The target was isopentenyl-diphosphate Delta-isomerase from Streptomyces sp. IMTB 2501.

Target sequence: MPTRSALTDVQRQQARERNLVDLVDTNGSSIGETTVEEAHTRPGRLHRAFSAFLINSAGDILLQRRAHTKIRYPGIWGPSCCGHAVPGEDLLVTARRRIHEELGVHPEALRQAGPCTYWIPDPASGQVDTEYNHVLVGCIDADPVPDPSEIGELRWITAGDLDHLTAAPGETDGAWIGSTWAVARTHPRIKEWM

Starting minibinder, the first template: SEEEEKRMLKDAKKAAKKFKKLEKKGKPTKKEVEEILKELAKHPRIKDVLENLEDASAEEIIFFLKQVEKNPEQFIRQVSAFNQAQ

The two are predicted to dock like this:
Amino acid sequence: MPTRSALTDVQRQQARERNLVDLVDTNGSSIGETTVEEAHTRPGRLHRAFSAFLINSAGDILLQRRAHTKIRYPGIWGPSCCGHAVPGEDLLVTARRRIHEELGVHPEALRQAGPCTYWIPDPASGQVDTEYNHVLVGCIDADPVPDPSEIGELRWITAGDLDHLTAAPGETDGAWIGSTWAVARTHPRIKEWM
Amino acid sequence: SEEEEKRMLKDAKKAAKKFKKLEKKGKPTKKEVEEILKELAKHPRIKDVLENLEDASAEEIIFFLKQVEKNPEQFIRQVSAFNQAQ
Repeated sequence: MPTRSALTDVQRQQARERNLVDLVDTNGSSIGETTVEEAHTRPGRLHRAFSAFLINSAGDILLQRRAHTKIRYPGIWGPSCCGHAVPGEDLLVTARRRIHEELGVHPEALRQAGPCTYWIPDPASGQVDTEYNHVLVGCIDADPVPDPSEIGELRWITAGDLDHLTAAPGETDGAWIGSTWAVARTHPRIKEWM
Repeated sequence: SEEEEKRMLKDAKKAAKKFKKLEKKGKPTKKEVEEILKELAKHPRIKDVLENLEDASAEEIIFFLKQVEKNPEQFIRQVSAFNQAQ
């Protein structure tokens, strides 16, 4: 199969920078919209997003490493799938679509585990990510088929090893893994699946 | 340097304590949070990360200081990673 060029992937990412995100207050209430680019320009605008942790029947959690061509946090490990909310669209609808686009799977029992907030500067772009992040948990049975323009690597990790990772993250571990896993880990379904 | 990072961490923890005291008294004023922000920004490496935050609304500065309060060690690690990439 022909591979797409890295320049074309960068151009598609730049086009997505014009997409709208849902601006929120600290309680998660919608207060407006702006572009992806504006929301990530320092000092950062607080906007709604999600982070999904997908678990298989063995109780292992899927992590993704962002493709090196990503504008923000290239080559950095994070949850199974993250994305911005689309203003006016149900967050779980948005999340299921992004999970399918990036990973080729349809999670079962995708549920919200709760929110967290964070402010994380990005060394690669000189930008900052400022999120009201809805942490999601769900199950998948099928093997993921990652989109190489979004994902450079996948890894299945036990809950215990993820606890250790978040306690002592390395240089390629995303700063948001700890805060999002702390939320996901408390969900009753995570305990049942582990 | 490691010594500079230790001083930055010490001051981030001080900022977190000052902010927590303000929160206990009610919603901090813009002037109160700007003073805390200015003290942090005396460190050139922190100032570099905070570009344009000094012009932000009180709510935006409050949100930022809350993130520092939750984990000042992580904040300094993020400052250091940002500086090294520049």

All structures and outcomes below were predicted by computation, and none was measured.

The first variant changed binder Glu51 to Lys, Gln74 to Leu and Phe82 to Leu. Glu51 had formed a salt bridge with target Arg42, Gln74 had grazed target Ala175, and Phe82 had rested on target Arg42, Pro121, Asp122 and Gly126. Engineered into the template, the mutations greatly loosened predicted binding. Leu82 still reached the target and Leu74 made no lasting contact, while Lys51 put a positive charge beside Arg42, a plausible source of repulsion.

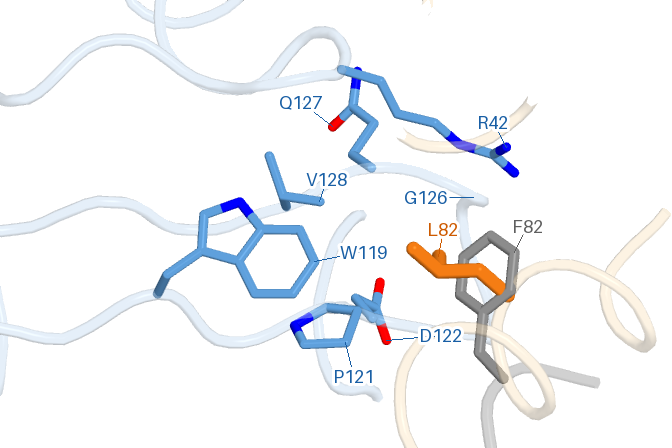
Binder Phe82 (gray) to Leu (orange), with target residues including Arg42, Trp119 and Pro121 in blue. Dashes in these pictures mark polar contacts in a single prediction; only those that persist from model to model count as bonds in the text.

Binder Glu51 to Gln, Phe63 to Met and Phe64 to Tyr altered the salt-bridging residue and two rings. Phe63 had touched target Leu46, Thr117, Tyr118 and Thr130, and Phe64 target Trp119. Assessing the variant suggested poorer binding. Tyr64 hydrogen-bonded to the target backbone at Pro43 and Gly44, but this apparently did not offset losses that included the salt bridge at position 51 and the Leu46 contact.

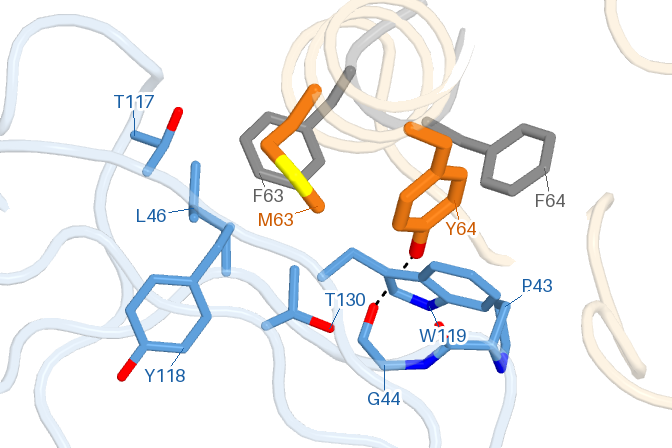
Phe63 to Met and Phe64 to Tyr, near target Pro43, Gly44, Leu46 and Trp119.

Binder Glu51, the partner of target Arg42, was shortened to Asp, alongside Ser1 to Gly and Ser57 to Thr at loop positions without stable target contacts. When these were introduced, the prediction was much looser binding. Asp51 kept the salt bridge and both loop residues stayed off the target, so the contacts did not explain the drop.

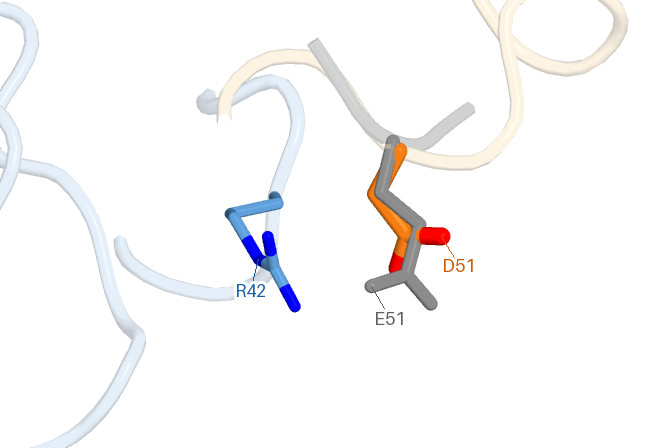
Glu51 to Asp, beside target Arg42.

Binder Glu51 to Met and Phe63 to Tyr replaced the charge facing target Arg42 and added a hydroxyl to the ring by target Leu46 and Thr130. Built into the template, the pair sharply weakened modelled binding. The binder could not be placed reliably, leaving it unclear whether the missing charge or the larger, more polar ring mattered.

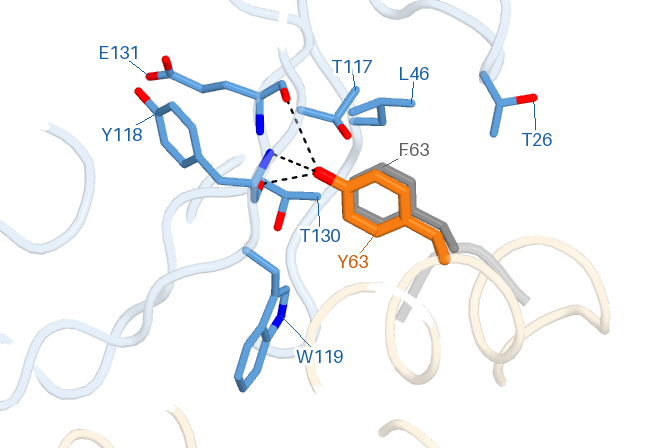
Phe63 to Tyr, with target Leu46, Thr117, Tyr118 and Thr130.

Binder Gln67 to Asn came with Ala85 to Ser. Gln67 had hydrogen-bonded to target Thr117 and touched Tyr118 and Trp119, while Ala85 had met target Pro123. The calculations suggested much poorer binding. Ser85 kept its contact, but the shorter Asn67 reached only Trp119, and binder Lys70 also lost a hydrogen bond to Thr117. A weaker hold on that target strand was the likely cause.

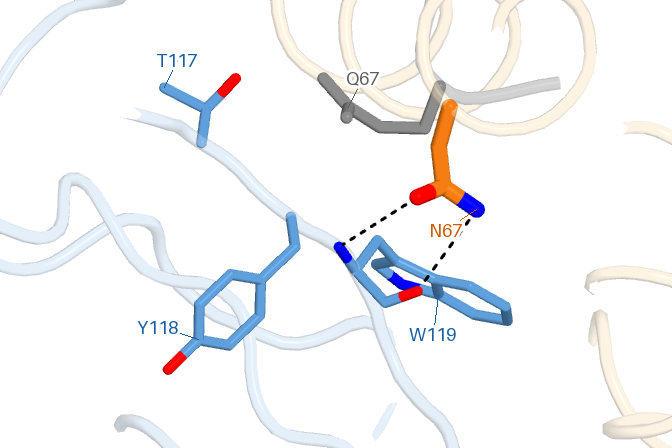
Gln67 to Asn, beside target Thr117, Tyr118 and Trp119.

In the binder's fifth helix, Gln74 to Gly and Arg77 to Leu changed one residue that had brushed target Ala175 and another with no lasting contact. With both introduced, predicted binding was tighter, and this variant became the template. Gly74 stayed clear of the target, while Leu77 lay against target Pro169. Binder Asn52 gained contacts with target Trp119, Pro121 and Val128, and binder Glu51 stopped packing against Arg42. The new nonpolar contact or the shifted fit may have helped, though neither mutation was tested alone.

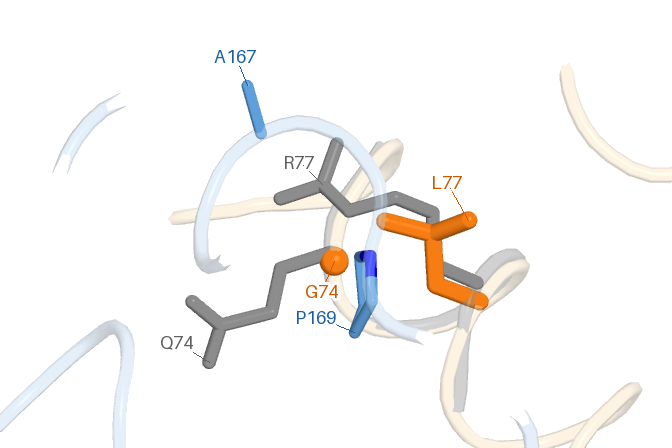
Arg77 to Leu and Gln74 to Gly near target Ala167 and Pro169, with the old binder laid onto the new pose.

Binder Lys70 to Phe replaced a hydrogen-bond donor to target Thr117. Engineered into the new template, the mutation greatly loosened predicted binding. No dependable pose emerged, but a rigid ring could not have made that bond and may have fitted poorly where a flexible chain had been.

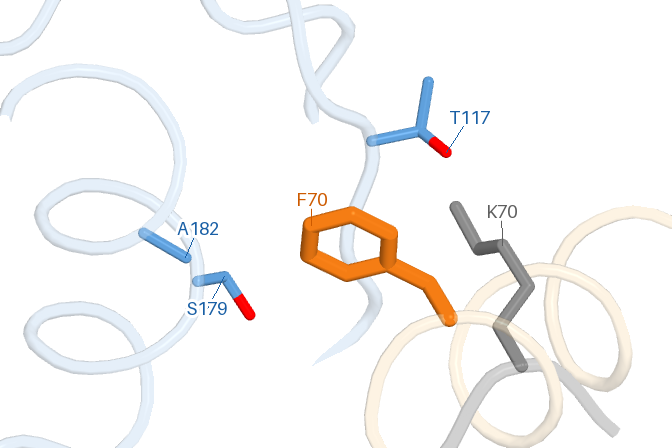
Lys70 to Phe, with target Thr117, Ser179 and Ala182.

Binder Asn52 to Leu and Gln67 to Tyr replaced amides that had hydrogen-bonded to target Arg42 and Thr117, respectively. Evaluating the pair suggested poorer binding in the model. Leu52 kept the same neighbours, and Tyr67 moved onto target Tyr118 and Trp119. Both hydrogen bonds disappeared, as did the one from binder Lys70, and the new packing probably gave too little in return.

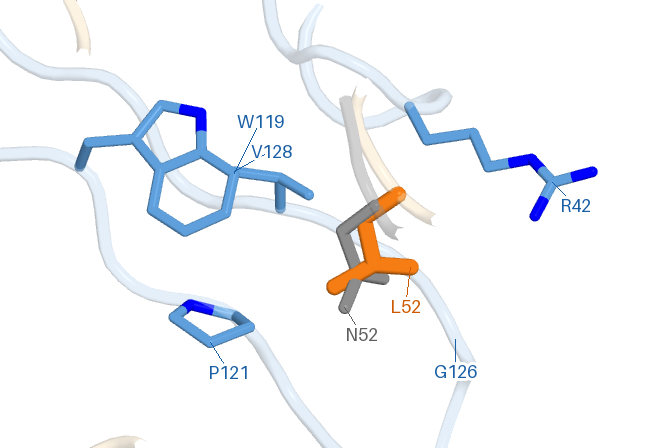
Asn52 to Leu, among target Arg42, Trp119, Pro121 and Val128.

Binder Phe82, which in this template lay across target Pro121 and Pro123, was changed to Ile. Introducing it gave far looser computed binding. The complex was too uncertain to read contacts from, though a short, branched side chain would plausibly cover two proline rings less well than a flat aromatic face.

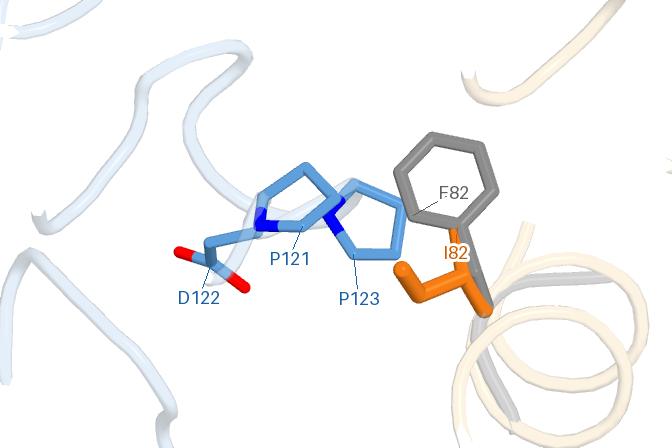
Phe82 to Ile, laid onto the earlier design's pose beside target Pro121, Asp122 and Pro123.

Binder Leu53 to Arg and Glu60 to Leu altered residues touching target Trp119 and Pro43, respectively. Placed in the template, they were predicted to weaken binding severely. No reliable arrangement was found. Arg53 may have brought an unwelcome charge to a nonpolar contact, but its effect could not be separated from that of Leu60.

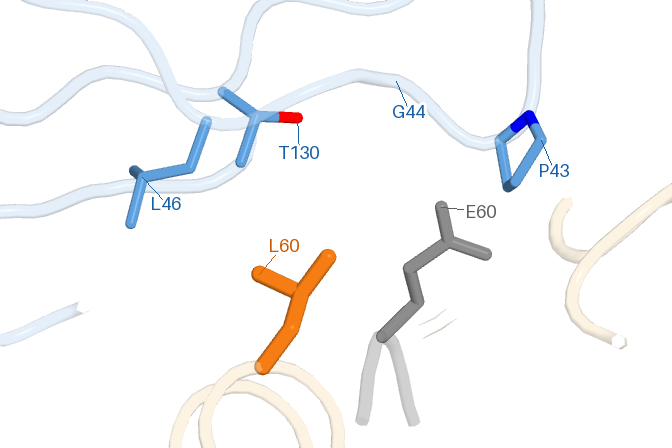
Glu60 to Leu, near target Pro43, Gly44 and Leu46.

Binder Phe64 to His changed a ring that had leaned on target Trp119. Modelling the mutation suggested much poorer binding. The binder's position was uncertain, but the result fitted a need for a nonpolar neighbour beside the tryptophan.

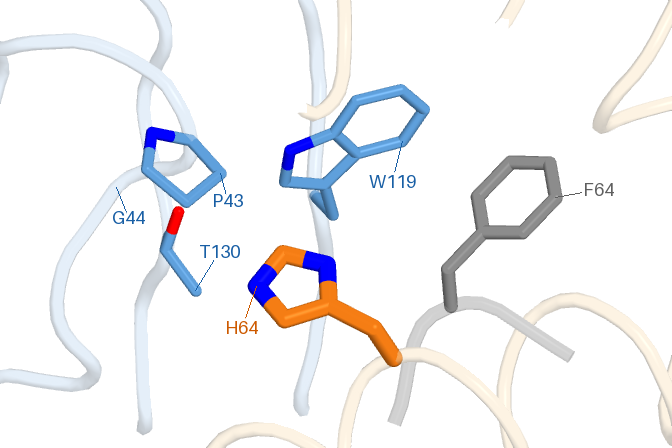
Phe64 to His, with target Pro43, Gly44 and Trp119.

Binder Ala56 to Ser, Glu60 to Asn and Phe63 to Thr were combined. The first two residues had touched target Pro43, while Phe63 had spanned target Thr26, Leu46, Thr117, Tyr118, Trp119 and Thr130. Once they were introduced, expected binding was far looser. Ser56 kept its contact and Asn60 bonded to the target backbone at Pro43 and Gly44, but Thr63 only skimmed its site, and binder Gln67 and Lys70 lost their bonds to Thr117. Removing the large ring probably contributed.

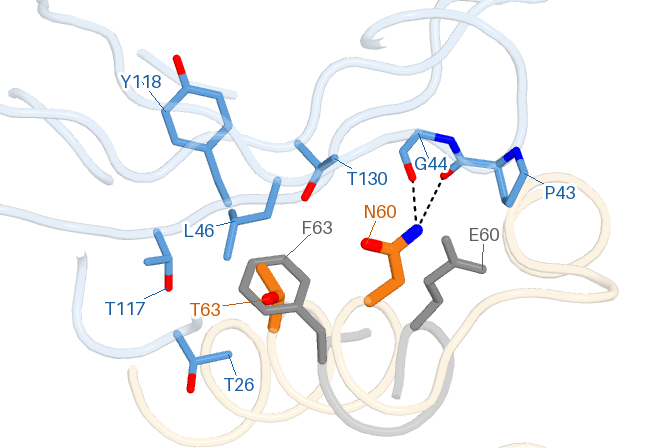
Phe63 to Thr and Glu60 to Asn, near target Pro43, Gly44, Leu46 and Tyr118.

Binder Glu60 to Gln neutralized the side chain resting on target Pro43. Engineered into the template, the mutation tightened predicted binding and was carried forward. Gln60 kept that contact and hydrogen-bonded to the backbone of target Gly44, while binder Gln78 gained contacts with target Ile120 and Ala175. An amide can donate a hydrogen bond to a backbone carbonyl where a carboxylate cannot, which likely explained the gain.

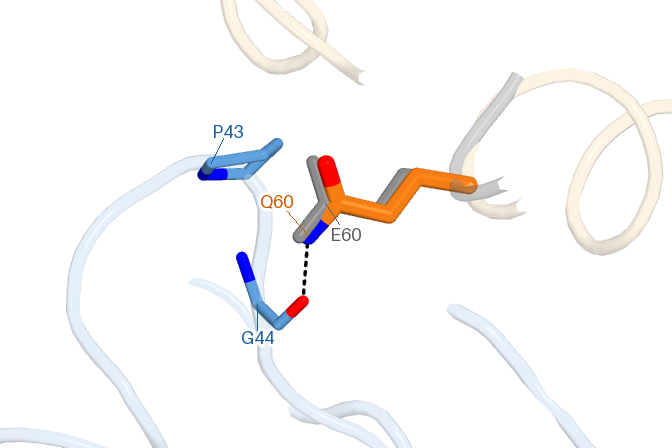
Glu60 to Gln, beside target Pro43 and Gly44.

Binder Phe63 to Ile, Lys70 to Pro and Gln78 to Asn came together. Phe63 had filled the site around target Leu46 and Tyr118, Lys70 had bonded to target Thr117, and Gln78 to the backbone of target Trp119. The prediction pointed to much poorer binding. Ile63 reached only target Thr26 and Leu46, Pro70 lost contact, and Asn78 touched only target Ala175. All three thus withdrew from the target strand, and proline may also have strained the binder's helix.

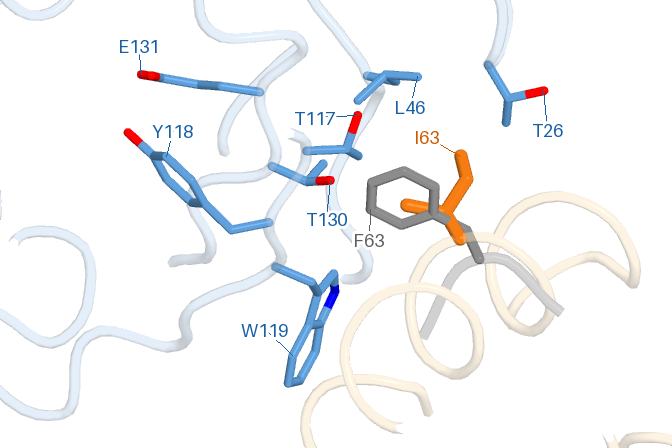
Phe63 to Ile, with target Thr26, Leu46, Tyr118 and Trp119.

Another variant carried binder Asn52 to Tyr, Phe64 to Leu and Gln78 to Met. Asn52 had hydrogen-bonded to target Arg42, Phe64 had touched target Trp119, and Gln78 had bonded to that tryptophan's backbone. With these introduced, modelled binding was tighter, and the variant became the template. Tyr52 spread over target Arg42, Trp119, Pro121, Asp122, Gly126 and Gln127, Leu64 stayed on Trp119, and Met78 lay against target Trp119, Ile120, Pro121 and Ala175. Binder Gln67 took over bonding to the Trp119 backbone, while it and Lys70 released target Thr117. Broader packing seemed to outweigh the lost hydrogen bonds, although no single mutation could be credited.

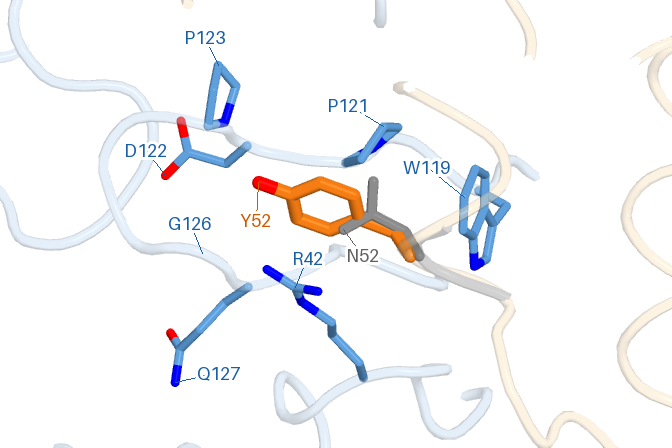
Asn52 to Tyr, among target Arg42, Trp119, Pro121 and Gln127.

Binder Gln67 to Phe, Phe82 to Asn and Gln84 to Ser changed, in turn, partners of the target's Trp119 backbone, its Pro121 and Pro123, and its Glu171. Built into the template, they greatly loosened computed binding. Ser84 still met Glu171, but Phe67 and Asn82 hardly reached the target. Losing both a backbone hydrogen bond and the cover over the prolines was the likely cost.

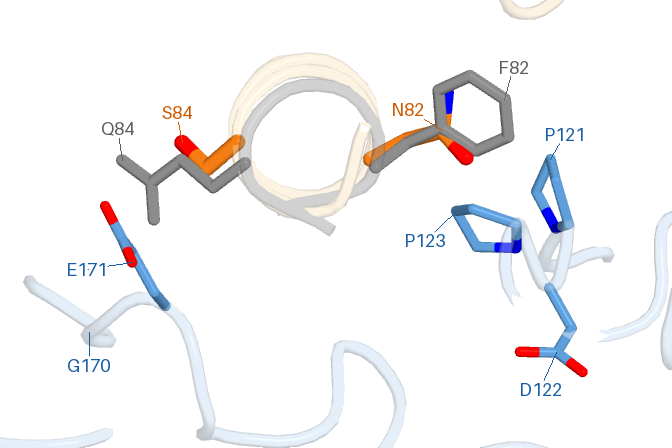
Phe82 to Asn and Gln84 to Ser, near target Pro121, Pro123 and Glu171.

Binder Leu53 to Tyr, Phe63 to Leu and Gln86 to Met altered residues lying on target Trp119, the site around target Tyr118, and target Pro123, respectively. Modelling them suggested much poorer binding. Tyr53 added target Pro43 and Met86 kept Pro123, but Leu63 lost target Thr26, Tyr118 and Trp119. This again hinted that Phe63 was hard to replace, though the bulkier Tyr53 could have contributed.

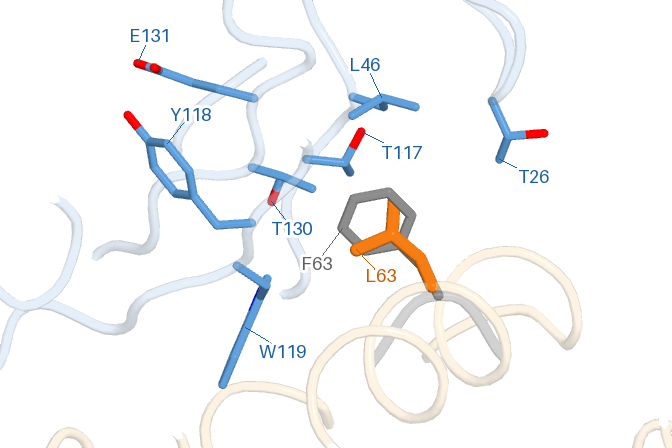
Phe63 to Leu, with target Thr26, Leu46, Tyr118 and Trp119.

Binder Tyr52 to Gln and Met78 to Ile changed two residues that had both touched target Trp119 and Pro121. When they were introduced, predicted binding was far looser. Gln52 hydrogen-bonded to target Arg42 but no longer reached Asp122, Gly126 or Gln127, and Ile78 held only target Ile120. The hydrogen bond apparently could not repay the lost packing.

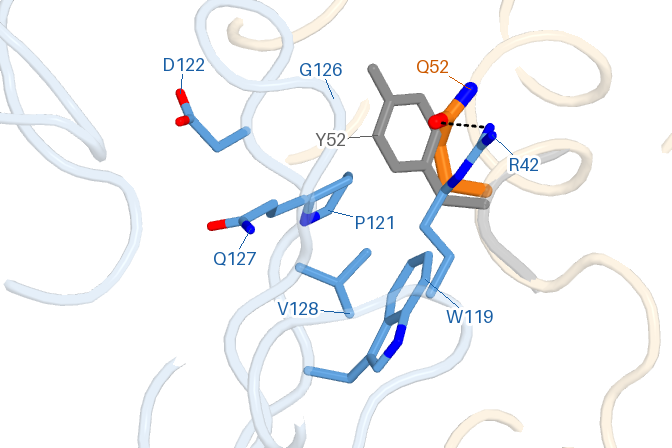
Tyr52 to Gln, among target Arg42, Trp119, Pro121 and Gly126.

The best design carried binder Asn52 to Tyr, Glu60 to Gln, Phe64 to Leu, Gln74 to Gly, Arg77 to Leu and Gln78 to Met. It was predicted to bind far better than the start, with a confidently modelled interface.

Final sequence: SEEEEKRMLKDAKKAAKKFKKLEKKGKPTKKEVEEILKELAKHPRIKDVLEYLEDASAEQIIFLLKQVEKNPEGFILMVSAFNQAQ

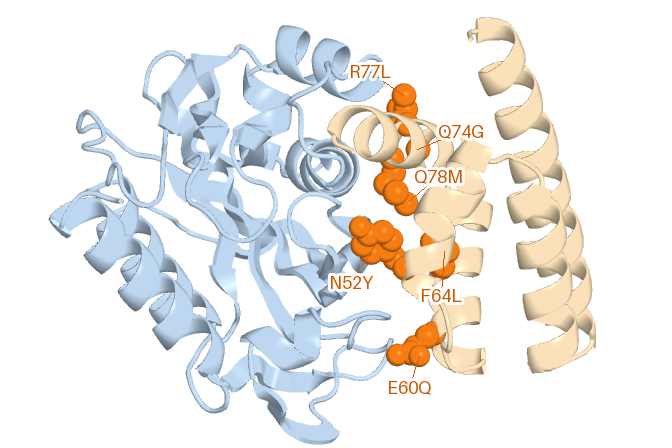
The final complex, with the target pale blue, the binder pale orange and side chains that differ from the start as orange spheres.

Overall, the predictions favored broad, mostly nonpolar cover of the target strand around Trp119 and Pro121. The binder supplied it with an aromatic ring at 52, a long, flexible methionine at 78, and aliphatic residues at 49, 53 and 64. Phenylalanine was preferred at binder position 82, over the target's prolines, and at 63, by target Leu46 and Tyr118, although 63 was never mutated alone. Binder Leu77 extended the nonpolar contact to target Pro169. The favored polar contacts were glutamines at binder positions 60 and 67, reaching the target backbone at Gly44 and Trp119.

The predictions disfavored histidine at binder position 64, phenylalanine at 70 and isoleucine at 82, each tested singly. Less certainly, the combined variants argued against smaller side chains at 63, shorter ones at 78, replacing Gln67, and placing a positive charge beside target Arg42.